Editing a helical minibinder against ribonuclease VapC

The binder covers a mostly helical patch of the bacterial ribonuclease VapC, where nonpolar side chains lie among acidic ones, with loops at the edges. The binder has 66 residues and presents its second and third helices to this surface.

Target sequence: MTVVVDASVVVAALVDAGSAGTWAEDLLQSEPLAAPHLMPVEAANIVRRAAIAGDISTDVAALAHMDLVTLPVELFPYEPFAPRVWELHRNLTAYEAWYVSLAEALGASLATLDGRLRRSSGPRCRFLAPANRPSRRPKAQ

Starting binder sequence: PPTAAETMAAVRRMIDRVGDERTRRRASRSLGRLEGYVAREGTETEENREEFAAMIELIVRVIRRA

Predicted complex (target, then binder):
Amino acid sequence: MTVVVDASVVVAALVDAGSAGTWAEDLLQSEPLAAPHLMPVEAANIVRRAAIAGDISTDVAALAHMDLVTLPVELFPYEPFAPRVWELHRNLTAYEAWYVSLAEALGASLATLDGRLRRSSGPRCRFLAPANRPSRRPKAQ
Amino acid sequence: PPTAAETMAAVRRMIDRVGDERTRRRASRSLGRLEGYVAREGTETEENREEFAAMIELIVRVIRRA
């Protein structure tokens, strides 16, 4: 069953040595993955910021970026989802709405570490998250 | 020269000897993803061989810095 993954989940799988990272890696290995075309760019920027902040080493960041580039994920363009994104615009950013719209269209769950997104009104998809929320998760732009 | 499988097996043994748990876990995940990549894509083309070598080099660098 396909799962839509956001950048926060992907980055956790790539660099988080804690429980959120373990959960995310297990998810990435067990399910077919889908995401908006924006996801790799968002993930790369999160990794970049973590390296600049010193949260991960330059070598860890380079490895994470290579892992990201080789990750088997089906990427989707924006245009088919634009009408639904705009229906959601009052409650969600366009970035968030794109992920939600894709999950709705595929009948898939959206995996995210963002509790605010999971609690938002408007989405009609199911969400996946770990039982415990990590406090160290870097945010997407 | 060692095969991709022999190289990955050697790196796995190197990872097992890393004392720092965070480094060991991170490197092990990356190696597992590389194993999946090789299974899907192979290492027959020049591009895939270069990508494989780059990934191995990065994994080794990460575990040596631990």

Nothing here is measured in a laboratory: the structures are predicted, and each outcome reflects how the prediction scores the interface. Every trial edits the incumbent, the best design so far, and is compared with it.

1. What does S30W/M55L/V62Y do to the starting design? It is predicted to be severely damaging. In the incumbent, Ser30 on helix 2 hydrogen-bonds to target Asp67, while Met55 and Val62 on helix 3 cover target Asp59, Val60, Leu63, Met66 and Asp67. The variant cannot be placed reliably. Two large rings may crowd this central area, but the edits cannot be judged separately.

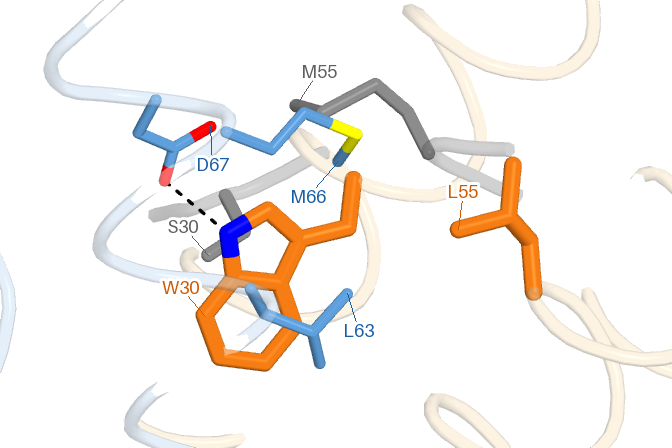
S30W and M55L beside target Leu63, Met66 and Asp67, with old side chains in gray, new ones in orange and target residues in blue. Throughout, dashed lines are the polar contacts of just the one model drawn; the description keeps to bonds found in a majority of the models.

2. How does L58Q fare? It is inferior by the score. Leu58, on binder helix 3, rests against target Ala62, Leu63 and Met66. A polar amide may cover that nonpolar patch less well in this design, though the variant's position is too uncertain to show it.

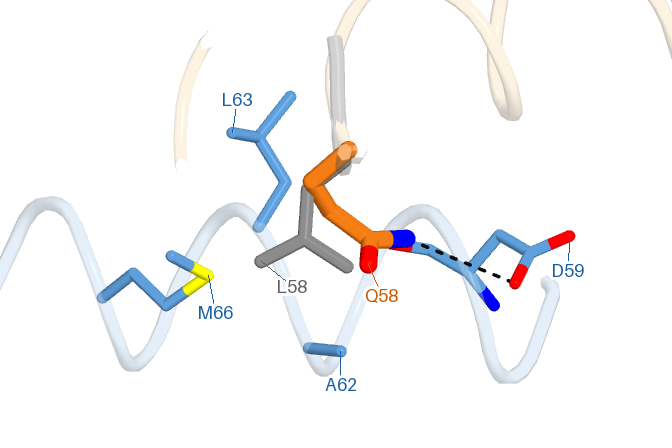
L58Q with target Asp59, Ala62, Leu63 and Met66.

3. What follows from R40L? The modelled interface deteriorates. Arg40, late in binder helix 2, lies against target Pro72 at the edge of the site. Leucine is shorter and uncharged, but with no dependable model of the complex, the cause remains open.

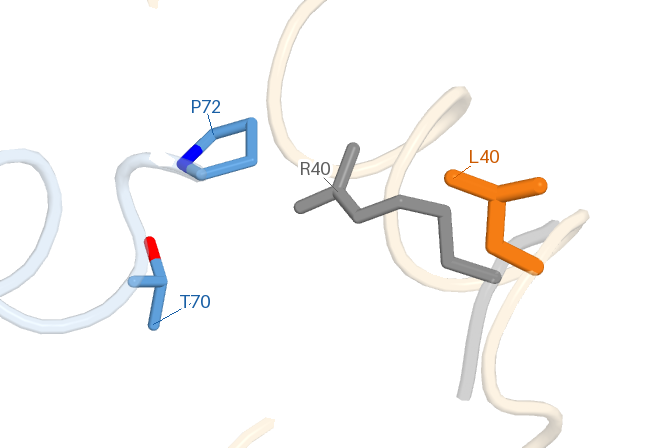
R40L overlaid on the incumbent's pose, near target Thr70 and Pro72.

4. What happens with two new arginines, S30R/A54R? The pair is predicted to be damaging. Binder Ser30 fits against target Leu63 and Asp67, whereas Ala54 on helix 3 only grazes target Met66. No convincing arrangement emerges for the variant. Arginine might complement the nearby acid in charge yet be too long for the serine's space.

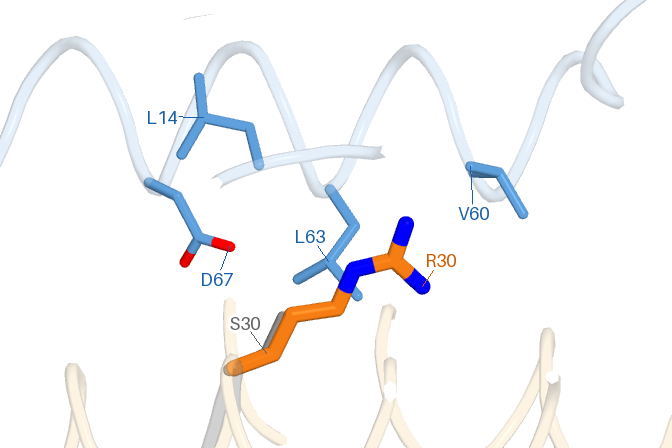
S30R overlaid on the incumbent's pose, among target Leu14, Val60, Leu63 and Asp67.

5. How does R22M/S30K compare? By the score it is inferior. The edits replace Arg22, on binder helix 2 beside target Ala17, and remove the serine hydroxyl that bonds to target Asp67. The placement is again uncertain. A need for a small residue at binder position 30 would fit, although that position has only changed in company.

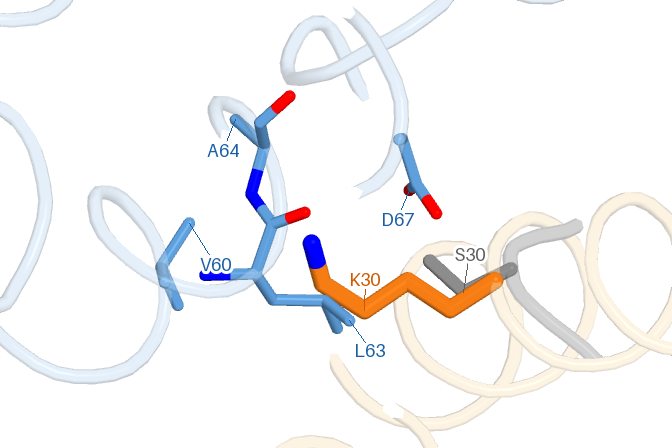
S30K overlaid on the incumbent's pose, with target Val60, Leu63, Ala64 and Asp67.

6. What is the effect of M55Y? The modelled interface improves, and this variant becomes the incumbent. Binder Met55 touches target Met66 and Asp67. Tyrosine keeps both, extends to target Leu63 and Thr70, and hydrogen-bonds to Asp67 and Thr70. The gain belongs to this single edit, probably because a broad ring tipped with a hydroxyl suits a surface that mixes nonpolar and polar groups.

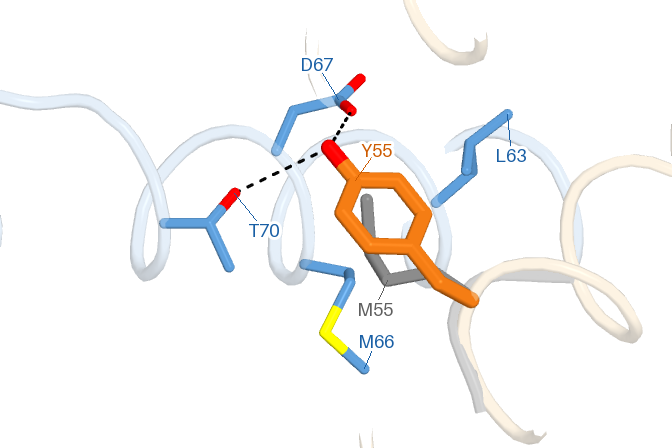
M55Y with target Leu63, Met66, Asp67 and Thr70.

7. What comes of R22E/R33F? It is predicted to be advantageous, and both edits are carried forward. Binder Glu22 lies against target Ala17, as the arginine does. On helix 2, Phe33 gives up salt bridges to target Glu25 and Asp67 and a bond to the Ala13 backbone, settling against Asp67 and Leu71.

Its neighbours adjust: binder Arg25 pairs with target Glu25, and binder Arg29 bonds to the backbone of target Ala13 and Leu14, while some other hydrogen bonds lapse. These arginines may take over the polar work as the ring adds nonpolar contact, but neither edit can claim the gain alone.

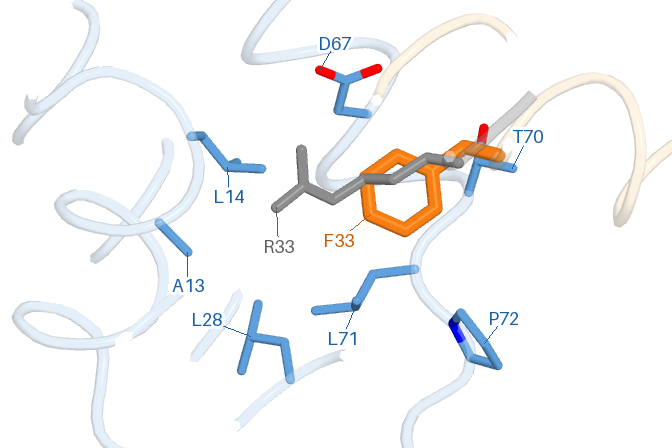
R33F amid target Ala13, Leu14, Asp67 and Leu71.

8. Where does R26H/R29G/Y55R rank? It is far inferior by the score. Binder His26 trades arginine's contact with target Val60 and Leu63 for Val15. Gly29 loses the bonds to target Ala13, Leu14 and Glu25, and glycine may also loosen helix 2. Binder Arg55 forms a salt bridge with target Asp67 but no longer covers Leu63. The new contacts apparently cannot offset these combined losses.

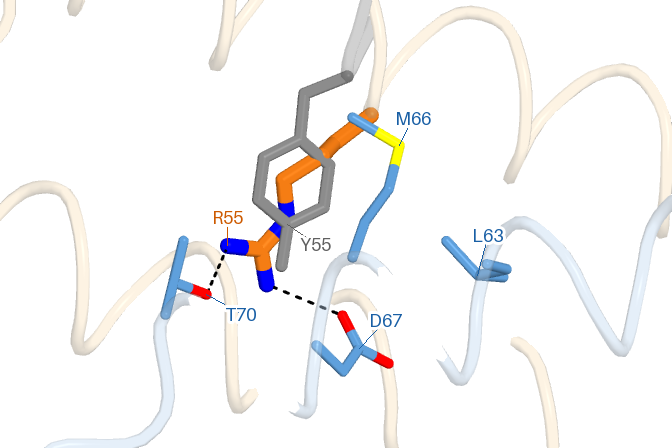
Y55R beside target Leu63, Met66, Asp67 and Thr70.

9. What does R29M/R40N change? It is predicted to be tolerated, with no clear gain, so the incumbent stays. Binder Met29 still lies along target Leu14 and Glu25, without arginine's polar bonds, and Asn40 lets go of the target Thr70 backbone. Meanwhile binder Arg26 leaves target Val60 and bonds to the backbone of Ala13 and Asp16, which may compensate.

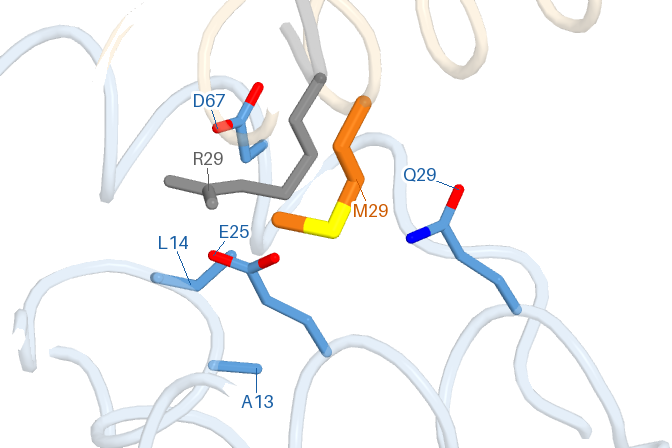
R29M with target Ala13, Leu14, Glu25 and Gln29.

10. How does the design respond to R25E/F33R/Y55H? Its modelled interface deteriorates. Binder position 25, now acidic, loses its salt bridge to target Glu25 and rests on Ala17. Binder Arg33 recovers its earlier salt bridges but leaves target Leu71. His55 keeps a hydrogen bond to target Asp67 while losing Leu63 and Thr70. The smaller ring and the charge reversal are both plausible costs.

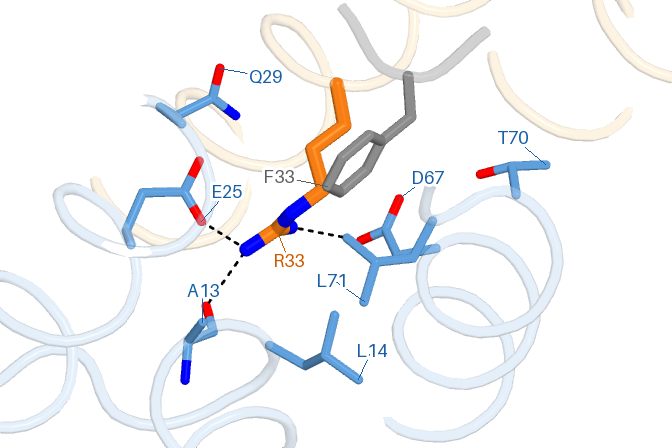
F33R near target Ala13, Glu25, Gln29, Asp67 and Leu71.

11. What about M14E/F33R/R65A? It is about level by the score and is not kept. Position 14, on binder helix 1, has no lasting contact with the target in either form. Arg33 again exchanges target Leu71 for salt bridges to Glu25 and Asp67, while Ala65 on helix 3 forfeits one to target Asp59. Unless opposing effects cancel, neither Phe33 nor Arg65 matters greatly, which points toward the other two edits as the trouble in trial 10.

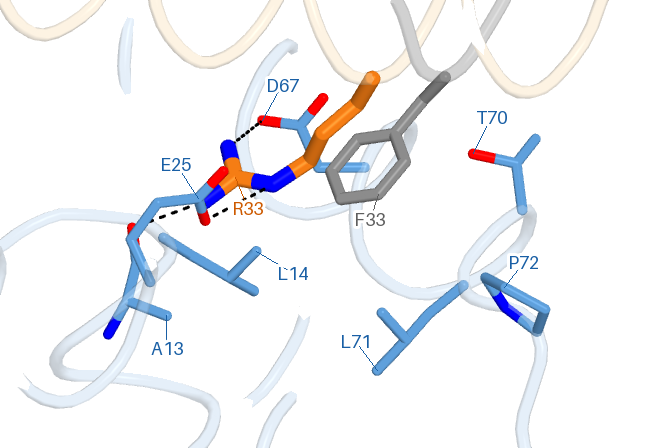
F33R with target Ala13, Leu14, Glu25, Asp67 and Leu71.

12. What results from R25E/S30R/R40E? The modelled interface deteriorates sharply. In the incumbent, Arg25 pairs with target Glu25, Ser30 bonds to target Asp67, and Arg40 reaches the target Thr70 backbone. The variant finds no well-defined position. New acids facing an acidic surface could add repulsion to crowding at binder position 30.

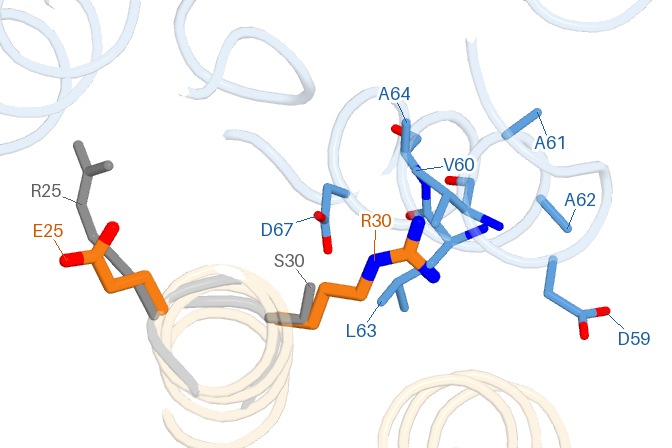
S30R and R25E overlaid on the incumbent's pose, with target Asp59, Val60, Leu63 and Asp67.

13. How does E22D/R26P/R65H turn out? It is predicted to be highly damaging. The shorter binder Asp22 loses target Ala17, Pro26 retains only a trace of arginine's contact with target Val60 and Leu63, and His65 drops the salt bridge to target Asp59. Proline lacks the backbone hydrogen that a helix relies on, so distortion of helix 2 is a reasonable suspect, though it is not tested alone.

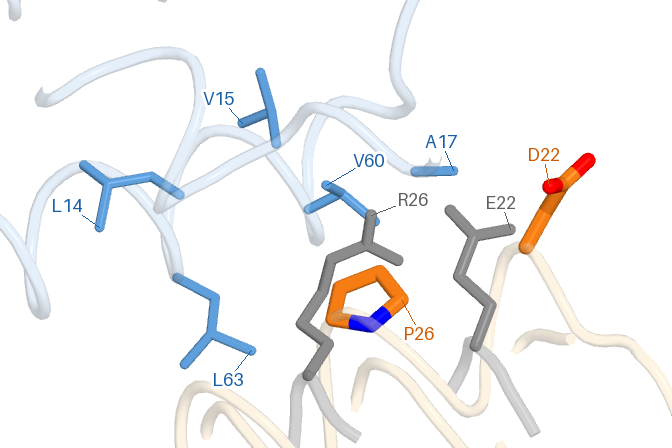
R26P and E22D near target Val15, Ala17, Val60 and Leu63.

14. What does L58F do? The variant is far inferior by the score. Binder Leu58 meets target Ala62, Leu63 and Met66, but phenylalanine misses Leu63, and the salt bridge from binder Arg61 to target Asp59 disappears. Both side chains are nonpolar, so shape is the likely problem: a rigid ring may fit poorly where a smaller side chain nestles.

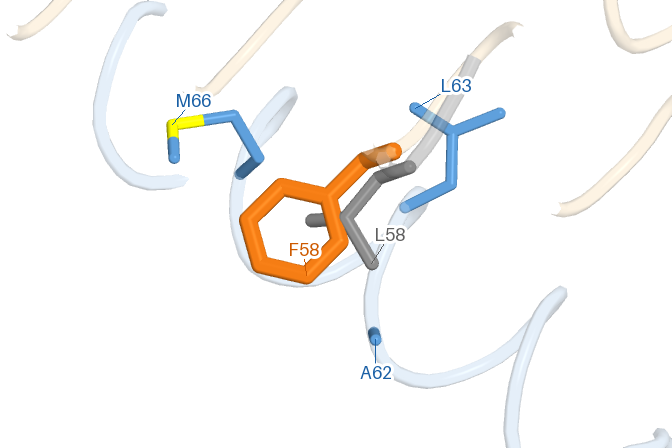
L58F against target Ala62, Leu63 and Met66.

15. Where does Y37W/E51F/L58Q stand? It is superior by the score, and all three edits enter the incumbent. On binder helix 2, Trp37 keeps tyrosine's contact with target Thr70. Phe51 on helix 3 joins it there, replacing a glutamate that only brushes target Met66. Binder Gln58 preserves leucine's contacts and hydrogen-bonds to the side chain and backbone of target Asp59.

Binder Tyr55 also gains bonds to target Thr70 and the Asp67 backbone. Arg61 again loses its salt bridge, so that loss alone is unlikely to explain trial 14. Since L58Q by itself is damaging in trial 2, either the surrounding changes let glutamine fit, or their benefit outweighs its cost.

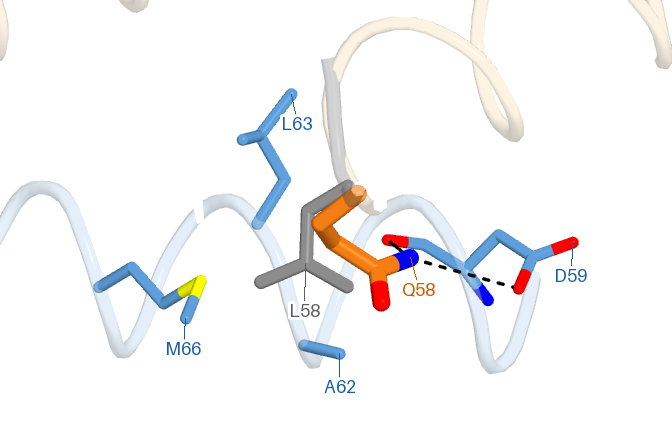
L58Q beside target Asp59, Ala62, Leu63 and Met66.

16. What is the outcome of F33T/Y55L? The modelled interface deteriorates greatly. The incumbent's Phe33 covers target Leu14, Asp67 and Leu71, and its Tyr55 combines packing with hydrogen bonds to target Asp67 and Thr70. The variant has no trustworthy placement. Two smaller side chains probably leave this area underfilled, and leucine cannot replace the hydroxyl's bonds.

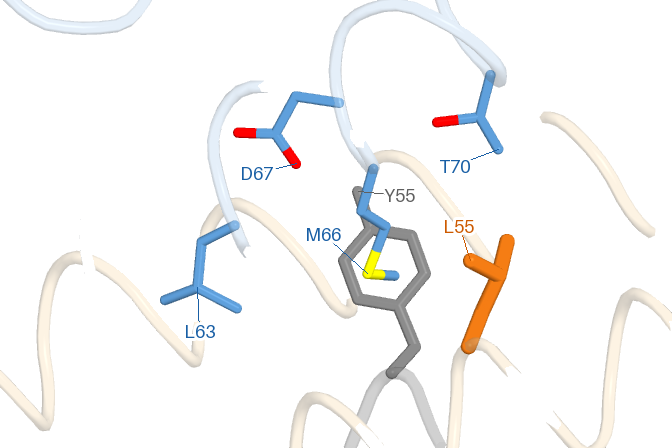
Y55L with target Leu63, Met66, Asp67 and Thr70.

17. How does R25K/S30W/Y55V perform? It is predicted to be strongly damaging. Binder Arg25 now only skims target Ala17 and Glu25, and lysine keeps its charge. The other edits seem likelier causes, since binder Ser30 and Tyr55 both touch target Leu63 and bond to Asp67. The predicted complex is too uncertain to reveal new contacts.

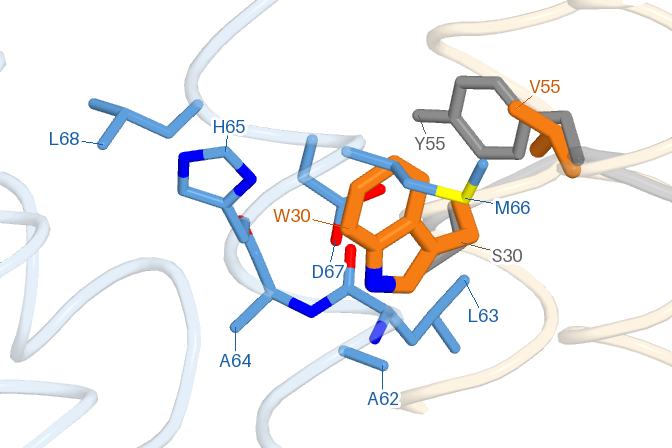
S30W and Y55V overlaid on the incumbent's pose, near target Leu63, Met66 and Asp67.

The best design overall is that of trial 15, carrying R22E/R33F/Y37W/E51F/M55Y/L58Q. It is far superior to the start by the score, and its interface is predicted with confidence.

Final binder sequence: PPTAAETMAAVRRMIDRVGDEETRRRASRSLGFLEGWVAREGTETEENREFFAAYIEQIVRVIRRA

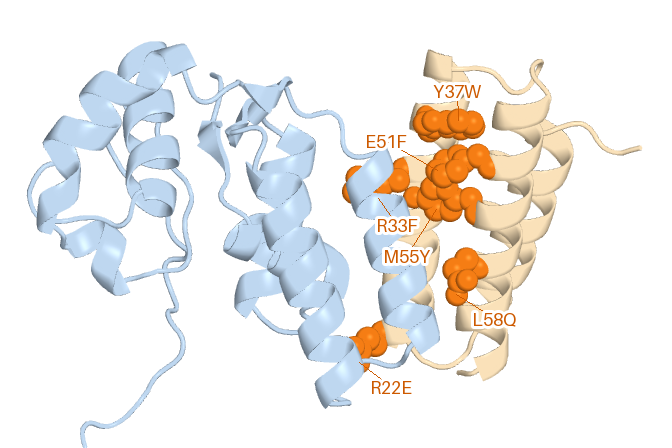
The whole final complex, with the target in pale blue, the binder in pale orange and side chains that differ from the start as orange spheres.

What does this target want from a binder? The predictions favor close coverage of target Leu63, Met66 and Thr70, with hydrogen bonds to Asp67 in their midst. Tyrosine at binder position 55 does both and has the clearest support. Small, polar Ser30 accompanies it, and every variant that enlarges this residue fares worse, though always alongside other edits. Aromatic rings at binder positions 33, 37 and 51 cover the area around target Thr70 and Leu71, with support only from combined edits. Binder position 58 suits leucine or, in the final setting, glutamine.

Around this centre, the favored design uses Arg26 and Arg29 to reach the target backbone from Ala13 to Val15, and Arg29 and Arg65 to pair with target Glu25 and Asp59. Some of these outer contacts appear replaceable. The predictions argue against phenylalanine at binder position 58 and, less directly, against bulk at 30, replacing Tyr55, acids at 25 and 40, and proline or glycine within helix 2.